Side-chain changes in a minibinder against Spica_0119

The target is the bacterial UPF0303 protein Spica_0119: MIATQELLDTIKQEEAELVLPHFDEHDAWRLGTILVEMARNRQAPVAIDIRRPGQTLFHAALPGATPDNDEWIRRKSNVVFRFGKASFAVGISLALADTTIDAKYYVSPLEYSPHGGAFPIRVTGAGIVACATVSGLPQEEDHKLVVTALRQYLSSTYP

The starting design is an 87-residue minibinder: SPTRTFWVYDADGELLARVRVRVLGQEGRRLTYVAKVVKPGPAALSDADPSPDDPDVLVYAVFAESDEELRELLVEVAKEANRKWAQ

This is the structural model for those sequences.
Amino acid sequence: MIATQELLDTIKQEEAELVLPHFDEHDAWRLGTILVEMARNRQAPVAIDIRRPGQTLFHAALPGATPDNDEWIRRKSNVVFRFGKASFAVGISLALADTTIDAKYYVSPLEYSPHGGAFPIRVTGAGIVACATVSGLPQEEDHKLVVTALRQYLSSTYP
Amino acid sequence: SPTRTFWVYDADGELLARVRVRVLGQEGRRLTYVAKVVKPGPAALSDADPSPDDPDVLVYAVFAESDEELRELLVEVAKEANRKWAQ
């Protein structure tokens, strides 16, 4: 897979467009259910997570998911909460700048994994309130699952 | 991280680009590379690390699970770079 500034700009547009008017525990369950259904339909061996800082709102392990996927979820979501951007966007930005997260931002790669699959849940007037994360596919597919599910949820629930 | 250099040619044997890659990260078997694609000419002969600010250098992020996949993707980035340089 090849990534350029064009893909980074696309992800920035996704973040600007995918803003919810509201997000609570009911929303997290419904969004999580959409993600599970999409992953099941492609038999994806993924773990799925929706969380606030310090609080898991939804978590599911599909057949073939591993404990290592849960550690990837934690590290990917840490990027979202720390930098206010999709983990894929941070990763592409670092690669295009020929650097790493520890060299640029002085954080541990043991705690921050700038890889696709974690996406900020934004609420109008409140900013980032949660993070939806998928781990277990190639990072661009992990990212695409979250974005596709979030787009579907926004269009169907908040028309 | 060590830099690897690839010389990418077209079907007619003409040099398309020199591509320098460095590993920046890993997720499972998939490596994250920066690929600095250098236009044929004096800049391609230099041992210096290519600058992203050089108009003869284009920068790509590449994600590959094997050296075989990496080499295929580097051919693709060299072709894309030549399309951009031709504009």

The site comprises the target's N-terminal strand (Met1 to Thr4), a helix bearing Ile92, Ala95 and Leu96, the following loop with Asp98, and a patch around Trp72, His115 and Glu140. The binder's fourth strand pairs with the target's N-terminal strand, and its helix covers target Ile2. Every structure and binding outcome here comes from computation, not experiment. Each design is made from, and compared with, the best so far, called the template.

The first mutation is Glu69→Asp, at a binder helix position that grazes target Met1. Predicted affinity is essentially unchanged, and the template stays. Asp69 makes no lasting contact, suggesting that the original touch matters little.

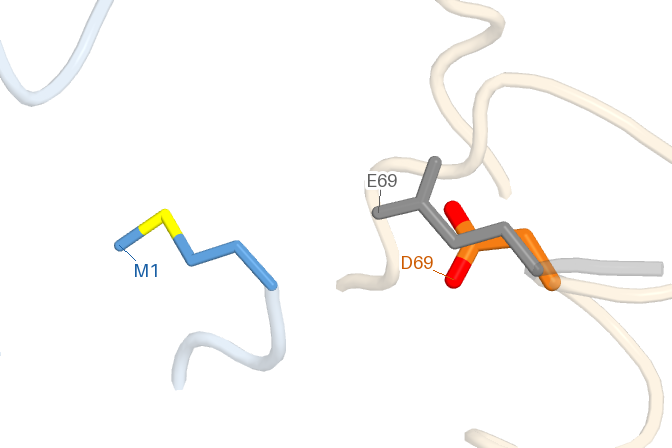
Glu69→Asp near target Met1, with the old side chain gray, the new one orange and target residues blue. Here and below, any dashes link polar atoms that lie close in one sampled model; a bond that most other predictions lack is treated as absent in the text.

Next comes Gly28→Pro/Val62→Asp/Glu76→Asp. Loop residue Gly28 has no steady contact, Val62 in the fourth strand brushes target Met1, and helix residue Glu76 rests on target Ile2. Predicted affinity decreases sharply, and no reliable complex emerges. Aspartate favors strands poorly and proline restricts loops, but neither effect is isolated.

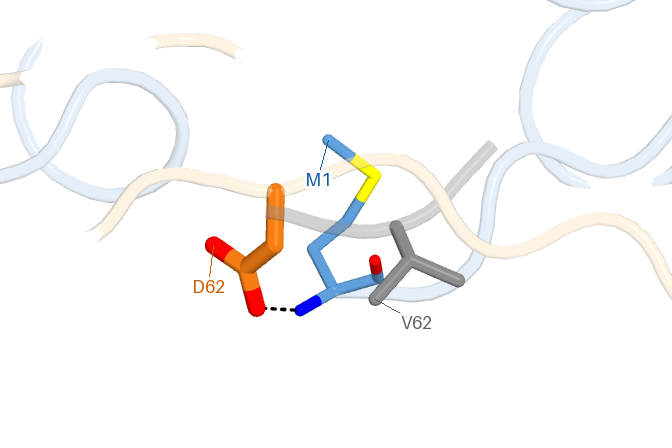
Val62→Asp beside target Met1.

In Ala61→Ser/Leu73→Met/Val77→Ala, strand residue Ala61 starts out packed against target Ala3 and hydrogen-bonded to its backbone, while both helix residues cover target Ile2. This design is predicted to bind much more weakly. Ser61 keeps the backbone bond but loses the packing, Met73 shifts to target Met1, and Ala77 still touches Ile2. A looser nonpolar fit may be responsible.

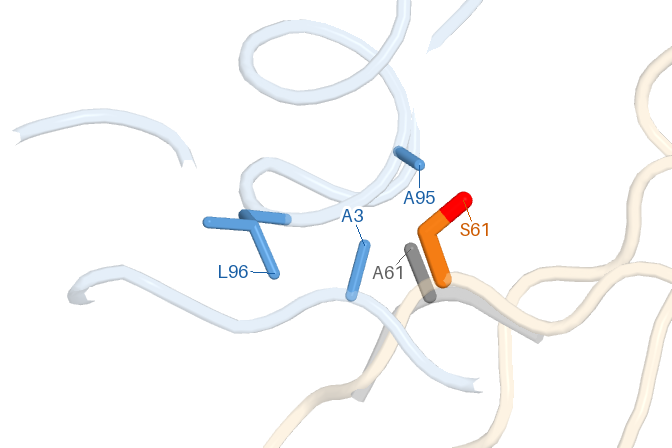
Ala61→Ser with target Ala3, Ala95 and Leu96.

Arg30→Tyr/Thr32→Ile/Tyr60→Phe alters the third and fourth strands. Arg30 forms a salt bridge with target Glu140, Thr32 skims target Ala95, His115 and Gln139, and Tyr60 lies against target Thr4. A large decrease in predicted affinity follows. Tyr30 leans on target Pro138, Ile32 remains marginal, and Phe60 touches Ile2 and Thr4. The lost salt bridge is a plausible cause, though binder Phe63 also loses some packing.

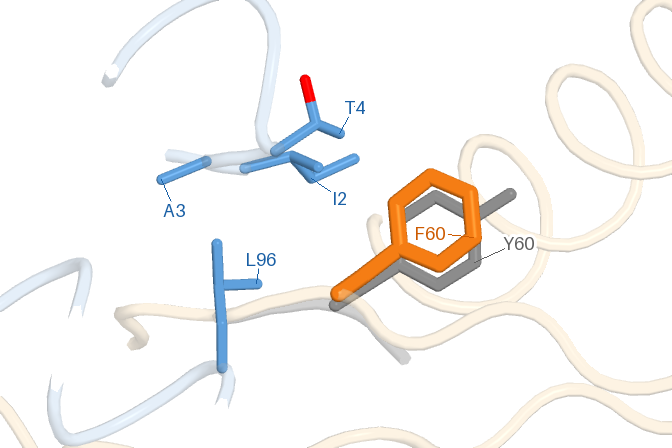
Tyr60→Phe with target Ile2, Ala3, Thr4 and Leu96.

Thr32→Val/Ala61→Leu/Phe63→Tyr revisits the marginal Thr32 and the Ala61 contact with target Ala3. Phe63, also in the fourth strand, bonds to the backbone of target Met1 and packs against Met1, Ala3, Phe88 and Gln139. Predicted affinity falls steeply, and the binder finds no dependable placement. Leucine may crowd the strand pairing, or the tyrosine hydroxyl may suit its surroundings poorly.

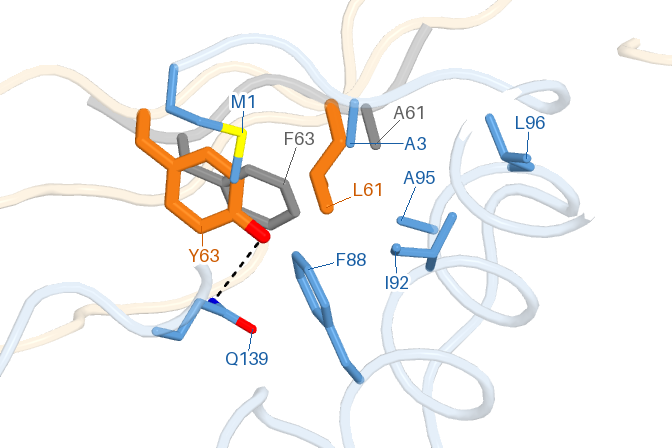
Phe63→Tyr and Ala61→Leu with target Met1, Ala3, Phe88 and Ile92.

Phe63→Trp changes only that aromatic residue lying over target Met1 and Ala3. The design is predicted to bind more tightly and becomes the template. Trp63 keeps the backbone bond and the packing on both residues, and reaches target Ile92 in place of Phe88 and Gln139. The larger ring probably fills the nonpolar space between the target's strand and helix better. Elsewhere, binder Glu27 loses its salt bridge to target Lys76 but also its unfavorable closeness to Asp142.

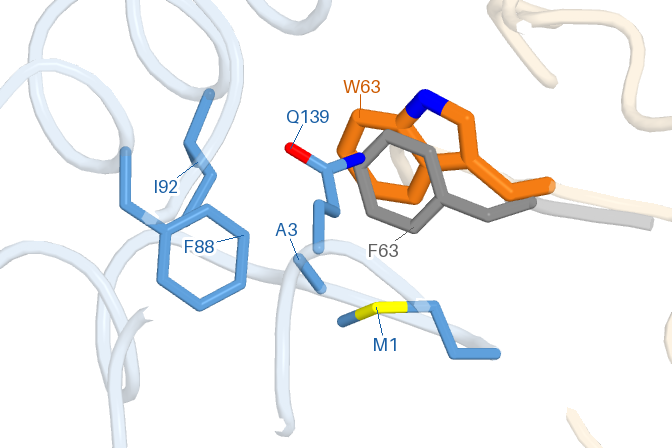
Phe63→Trp with target Met1, Ala3, Phe88, Ile92 and Gln139.

Tyr60→Trp/Leu73→Arg/Lys84→Leu replaces residues that touch target Thr4, cover Ile2 and graze Thr4, respectively. Much weaker binding is predicted, with no trustworthy pose. Putting a charge against nonpolar Ile2 is one possible cost, and the added bulk at position 60 is another.

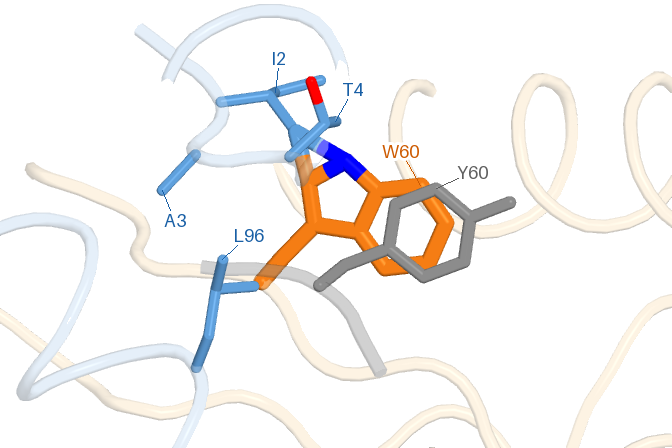
Tyr60→Trp with target Ile2, Ala3, Thr4 and Leu96.

Glu27→Val changes a second-strand residue lying against target Trp72 and His115. Predicted affinity holds level, and the template is retained. Valine touches both rings too, so the negative charge seems dispensable.

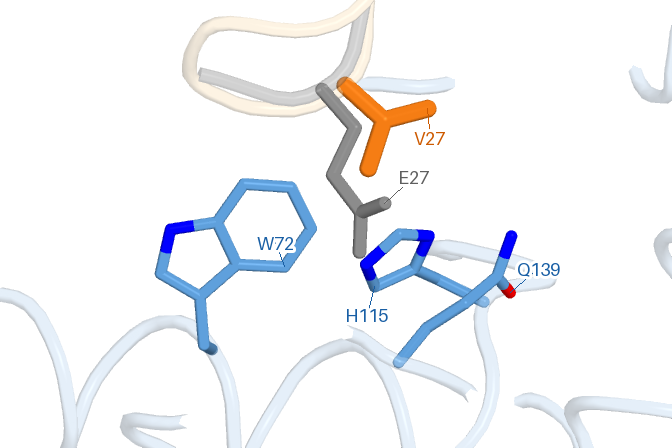
Glu27→Val with target Trp72, His115 and Gln139.

Glu27→Lys reverses the charge beside the same rings. Again, predicted affinity hardly moves. Lys27 keeps the Trp72 contact, loses His115 and sits near the like-charged target Lys76. The position appears tolerant of either charge.

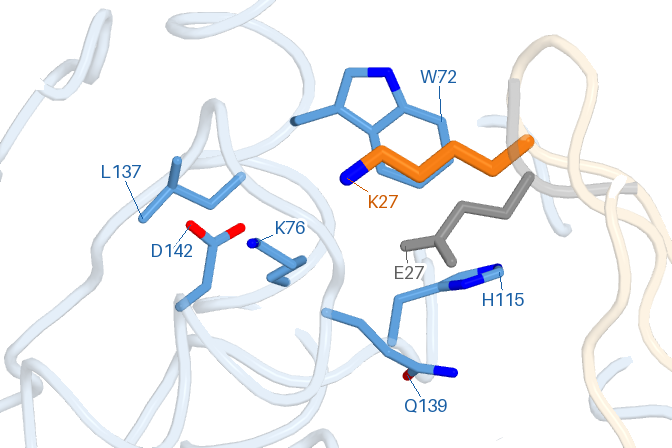
Glu27→Lys with target Trp72, Lys76, His115 and Asp142.

In Leu24→Arg/Arg30→Gln/Glu69→Met, second-strand Leu24 initially packs against target Ala95 and Asp98, Arg30 pairs with Glu140, and Glu69 grazes Met1. Predicted affinity decreases greatly. Arg24 forms a salt bridge with Asp98 and touches Thr100, Gln30 hydrogen-bonds to Gln139 and Glu140, and Met69 has no stable contact. These polar gains apparently cannot repay the loss of the Glu140 salt bridge and of packing by binder Leu24, Val34 and Ala61.

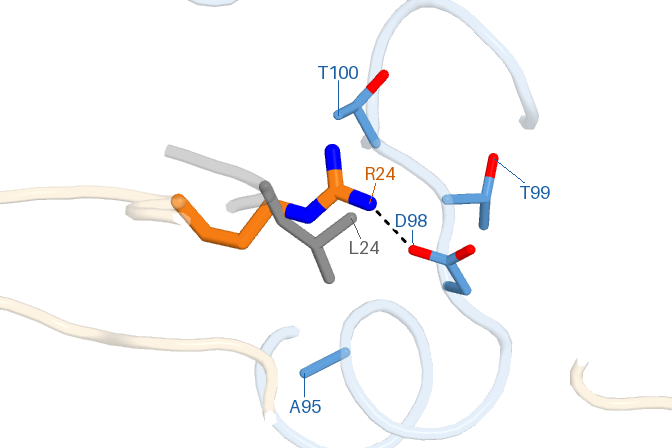
Leu24→Arg with target Ala95, Asp98, Thr99 and Thr100.

Glu27→Gln/Glu69→Lys/Leu73→Gln alters the contacts with target Trp72 and His115, Met1, and Ile2, in that order. The design is predicted to bind far more weakly and has no reliable pose. Since positions 27 and 69 have tolerated other changes, suspicion falls on the polar glutamine at 73.

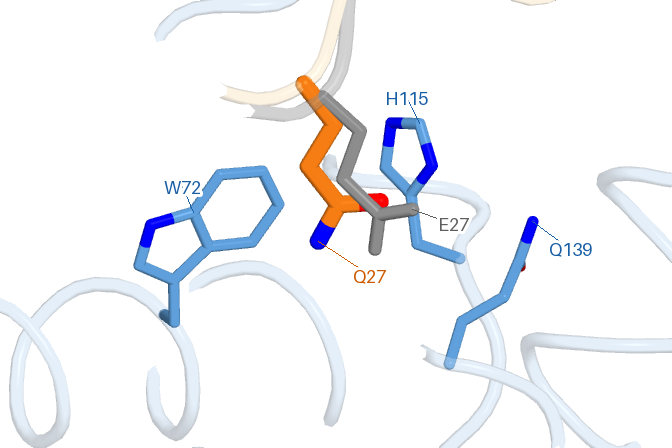
Glu27→Gln, laid onto the template's pose, with target Trp72, His115 and Gln139.

Ala61→Met enlarges the small residue paired with target Ala3. The result is a large drop in predicted affinity. Met61 keeps the Ala3 contacts and adds target Ile92 and Ala95, but binder Glu27 leaves Trp72 and His115, and Leu24 leaves Asp98. The longer side chain probably wedges the binder out of position, as leucine may have done, so added contacts need not mean a better fit.

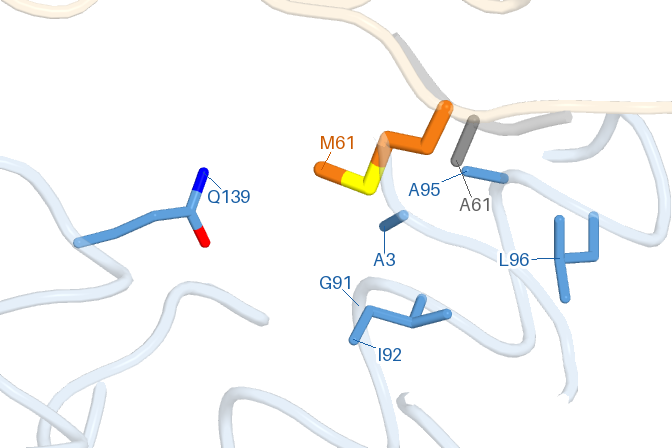
Ala61→Met with target Ala3, Gly91, Ile92, Ala95 and Leu96.

Arg22→Asn/Glu27→Ala/Leu73→Glu replaces a second-strand arginine paired with target Asp98, along with the residues touching Trp72 and His115, and Ile2. Predicted affinity decreases steeply, and the model cannot place the binder with confidence. Either removing the salt bridge or setting a charge against Ile2 could account for this.

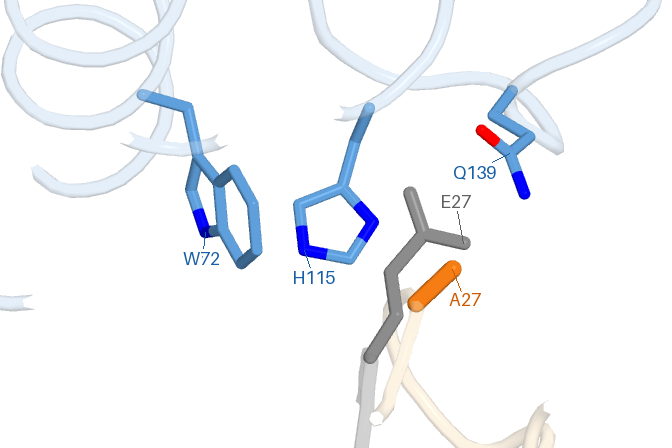
Glu27→Ala, laid onto the template's pose, with target Trp72, His115 and Gln139.

Arg29→Pro/Leu45→Gln/Trp85→Leu changes two loop residues and one helix residue, none in steady contact with the target. Predicted affinity increases, and this design becomes the template, carrying Trp63 with it. The new residues make no lasting contacts either, but binder Pro52 now rests on target Ala97 and Asp98. The effect is presumably indirect, perhaps through loop shape, and no single mutation can be credited.

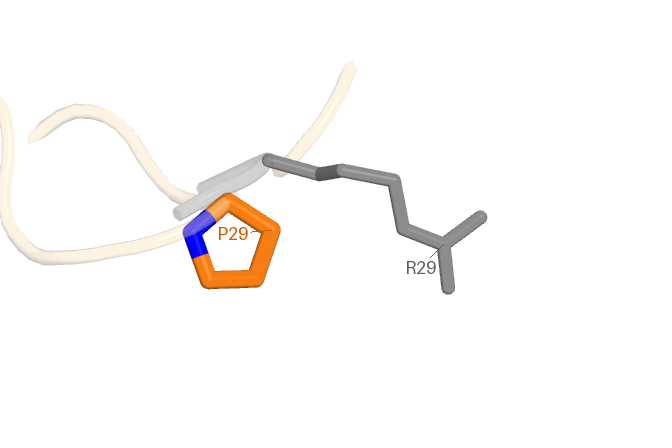
Arg29→Pro, with no target residue near enough to be drawn.

In Lys36→Val/Asp49→Thr/Tyr60→Phe, third-strand Lys36 begins in a salt bridge with target Asp98, loop residue Asp49 lies near that same charge, and Tyr60 covers Ile2 and Thr4. Binding is predicted to be far weaker, with no credible pose. Losing the salt bridge may outweigh any relief of repulsion, although Phe60 also appeared in an earlier weakened design.

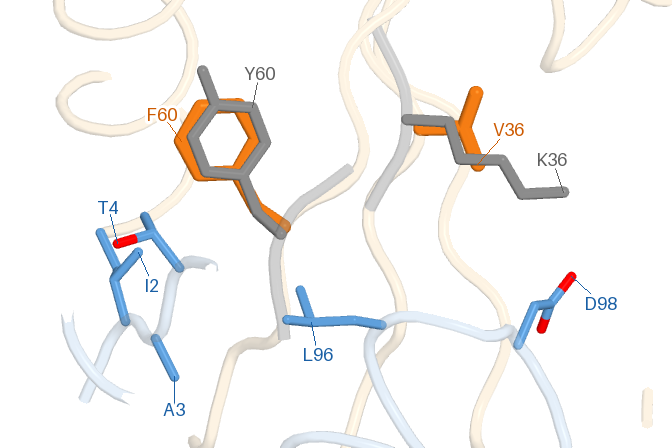
Tyr60→Phe and Lys36→Val with target Ile2, Thr4, Leu96 and Asp98.

Next is Glu27→Asp/Leu73→Ile/Glu76→Tyr. In this template, Glu27 touches target Trp72 and hydrogen-bonds to His115, Leu73 covers Met1 and Ile2, and Glu76 only brushes Ile2. Predicted affinity stays about the same, so the template stands. Asp27 retains packing on His115, and Ile73 and Tyr76 both meet Ile2 as binder Val77 loses it. Keeping Ile2 covered by nonpolar groups may be enough.

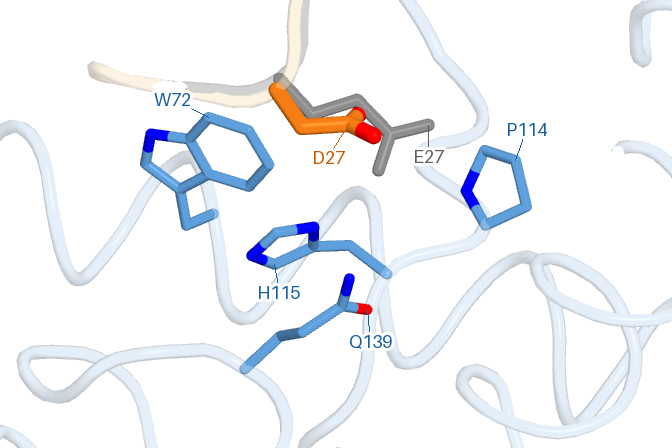
Glu27→Asp with target Trp72, Pro114, His115 and Gln139.

Asp49→Glu lengthens the acidic loop residue near target Asp98. Predicted affinity decreases markedly. Glu49 remains close to the same negative charge. Its longer reach might worsen the repulsion, but the contacts do not explain so large a loss.

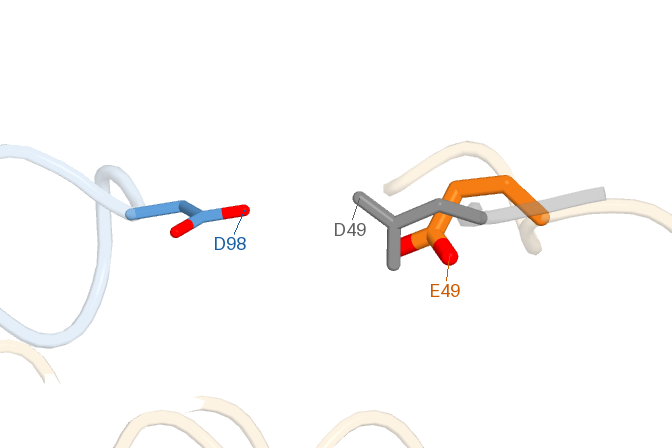
Asp49→Glu beside target Asp98.

The best design overall carries Arg29→Pro/Leu45→Gln/Phe63→Trp/Trp85→Leu. It has a confidently modelled interface and is predicted to bind much more tightly than the starting design: SPTRTFWVYDADGELLARVRVRVLGQEGPRLTYVAKVVKPGPAAQSDADPSPDDPDVLVYAVWAESDEELRELLVEVAKEANRKLAQ

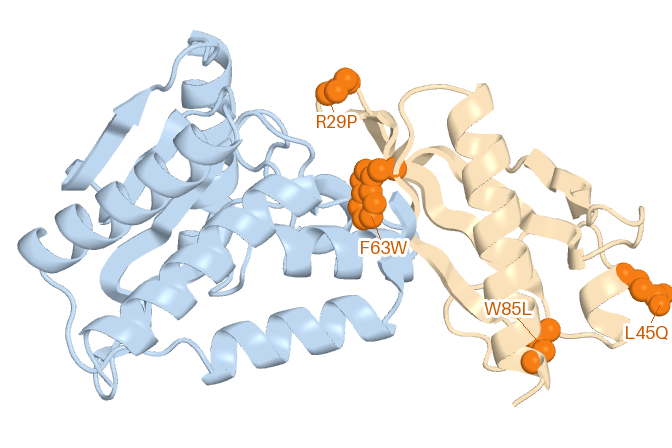
The final complex, with the target pale blue, the binder pale orange and the side chains that differ from the start as orange spheres.

For this target, the predictions favor a binder strand paired with the backbone of Met1 and Ala3, with a small alanine at binder position 61 and a tryptophan at 63 that reaches target Ile92. These preferences have the most direct support. Combined mutations further suggest keeping nonpolar residues at 73 and 77 over target Ile2, Tyr60 against Thr4, and Leu24 against Ala95. They also favor positive partners for the target's acids: Arg22 and Lys36 for Asp98, and Arg30 for Glu140. Binder position 27 accepts varied chemistry, and residues away from the interface can matter indirectly. The predictions disfavor bulk at 61, polar or charged side chains at 73, and a longer acid at 49.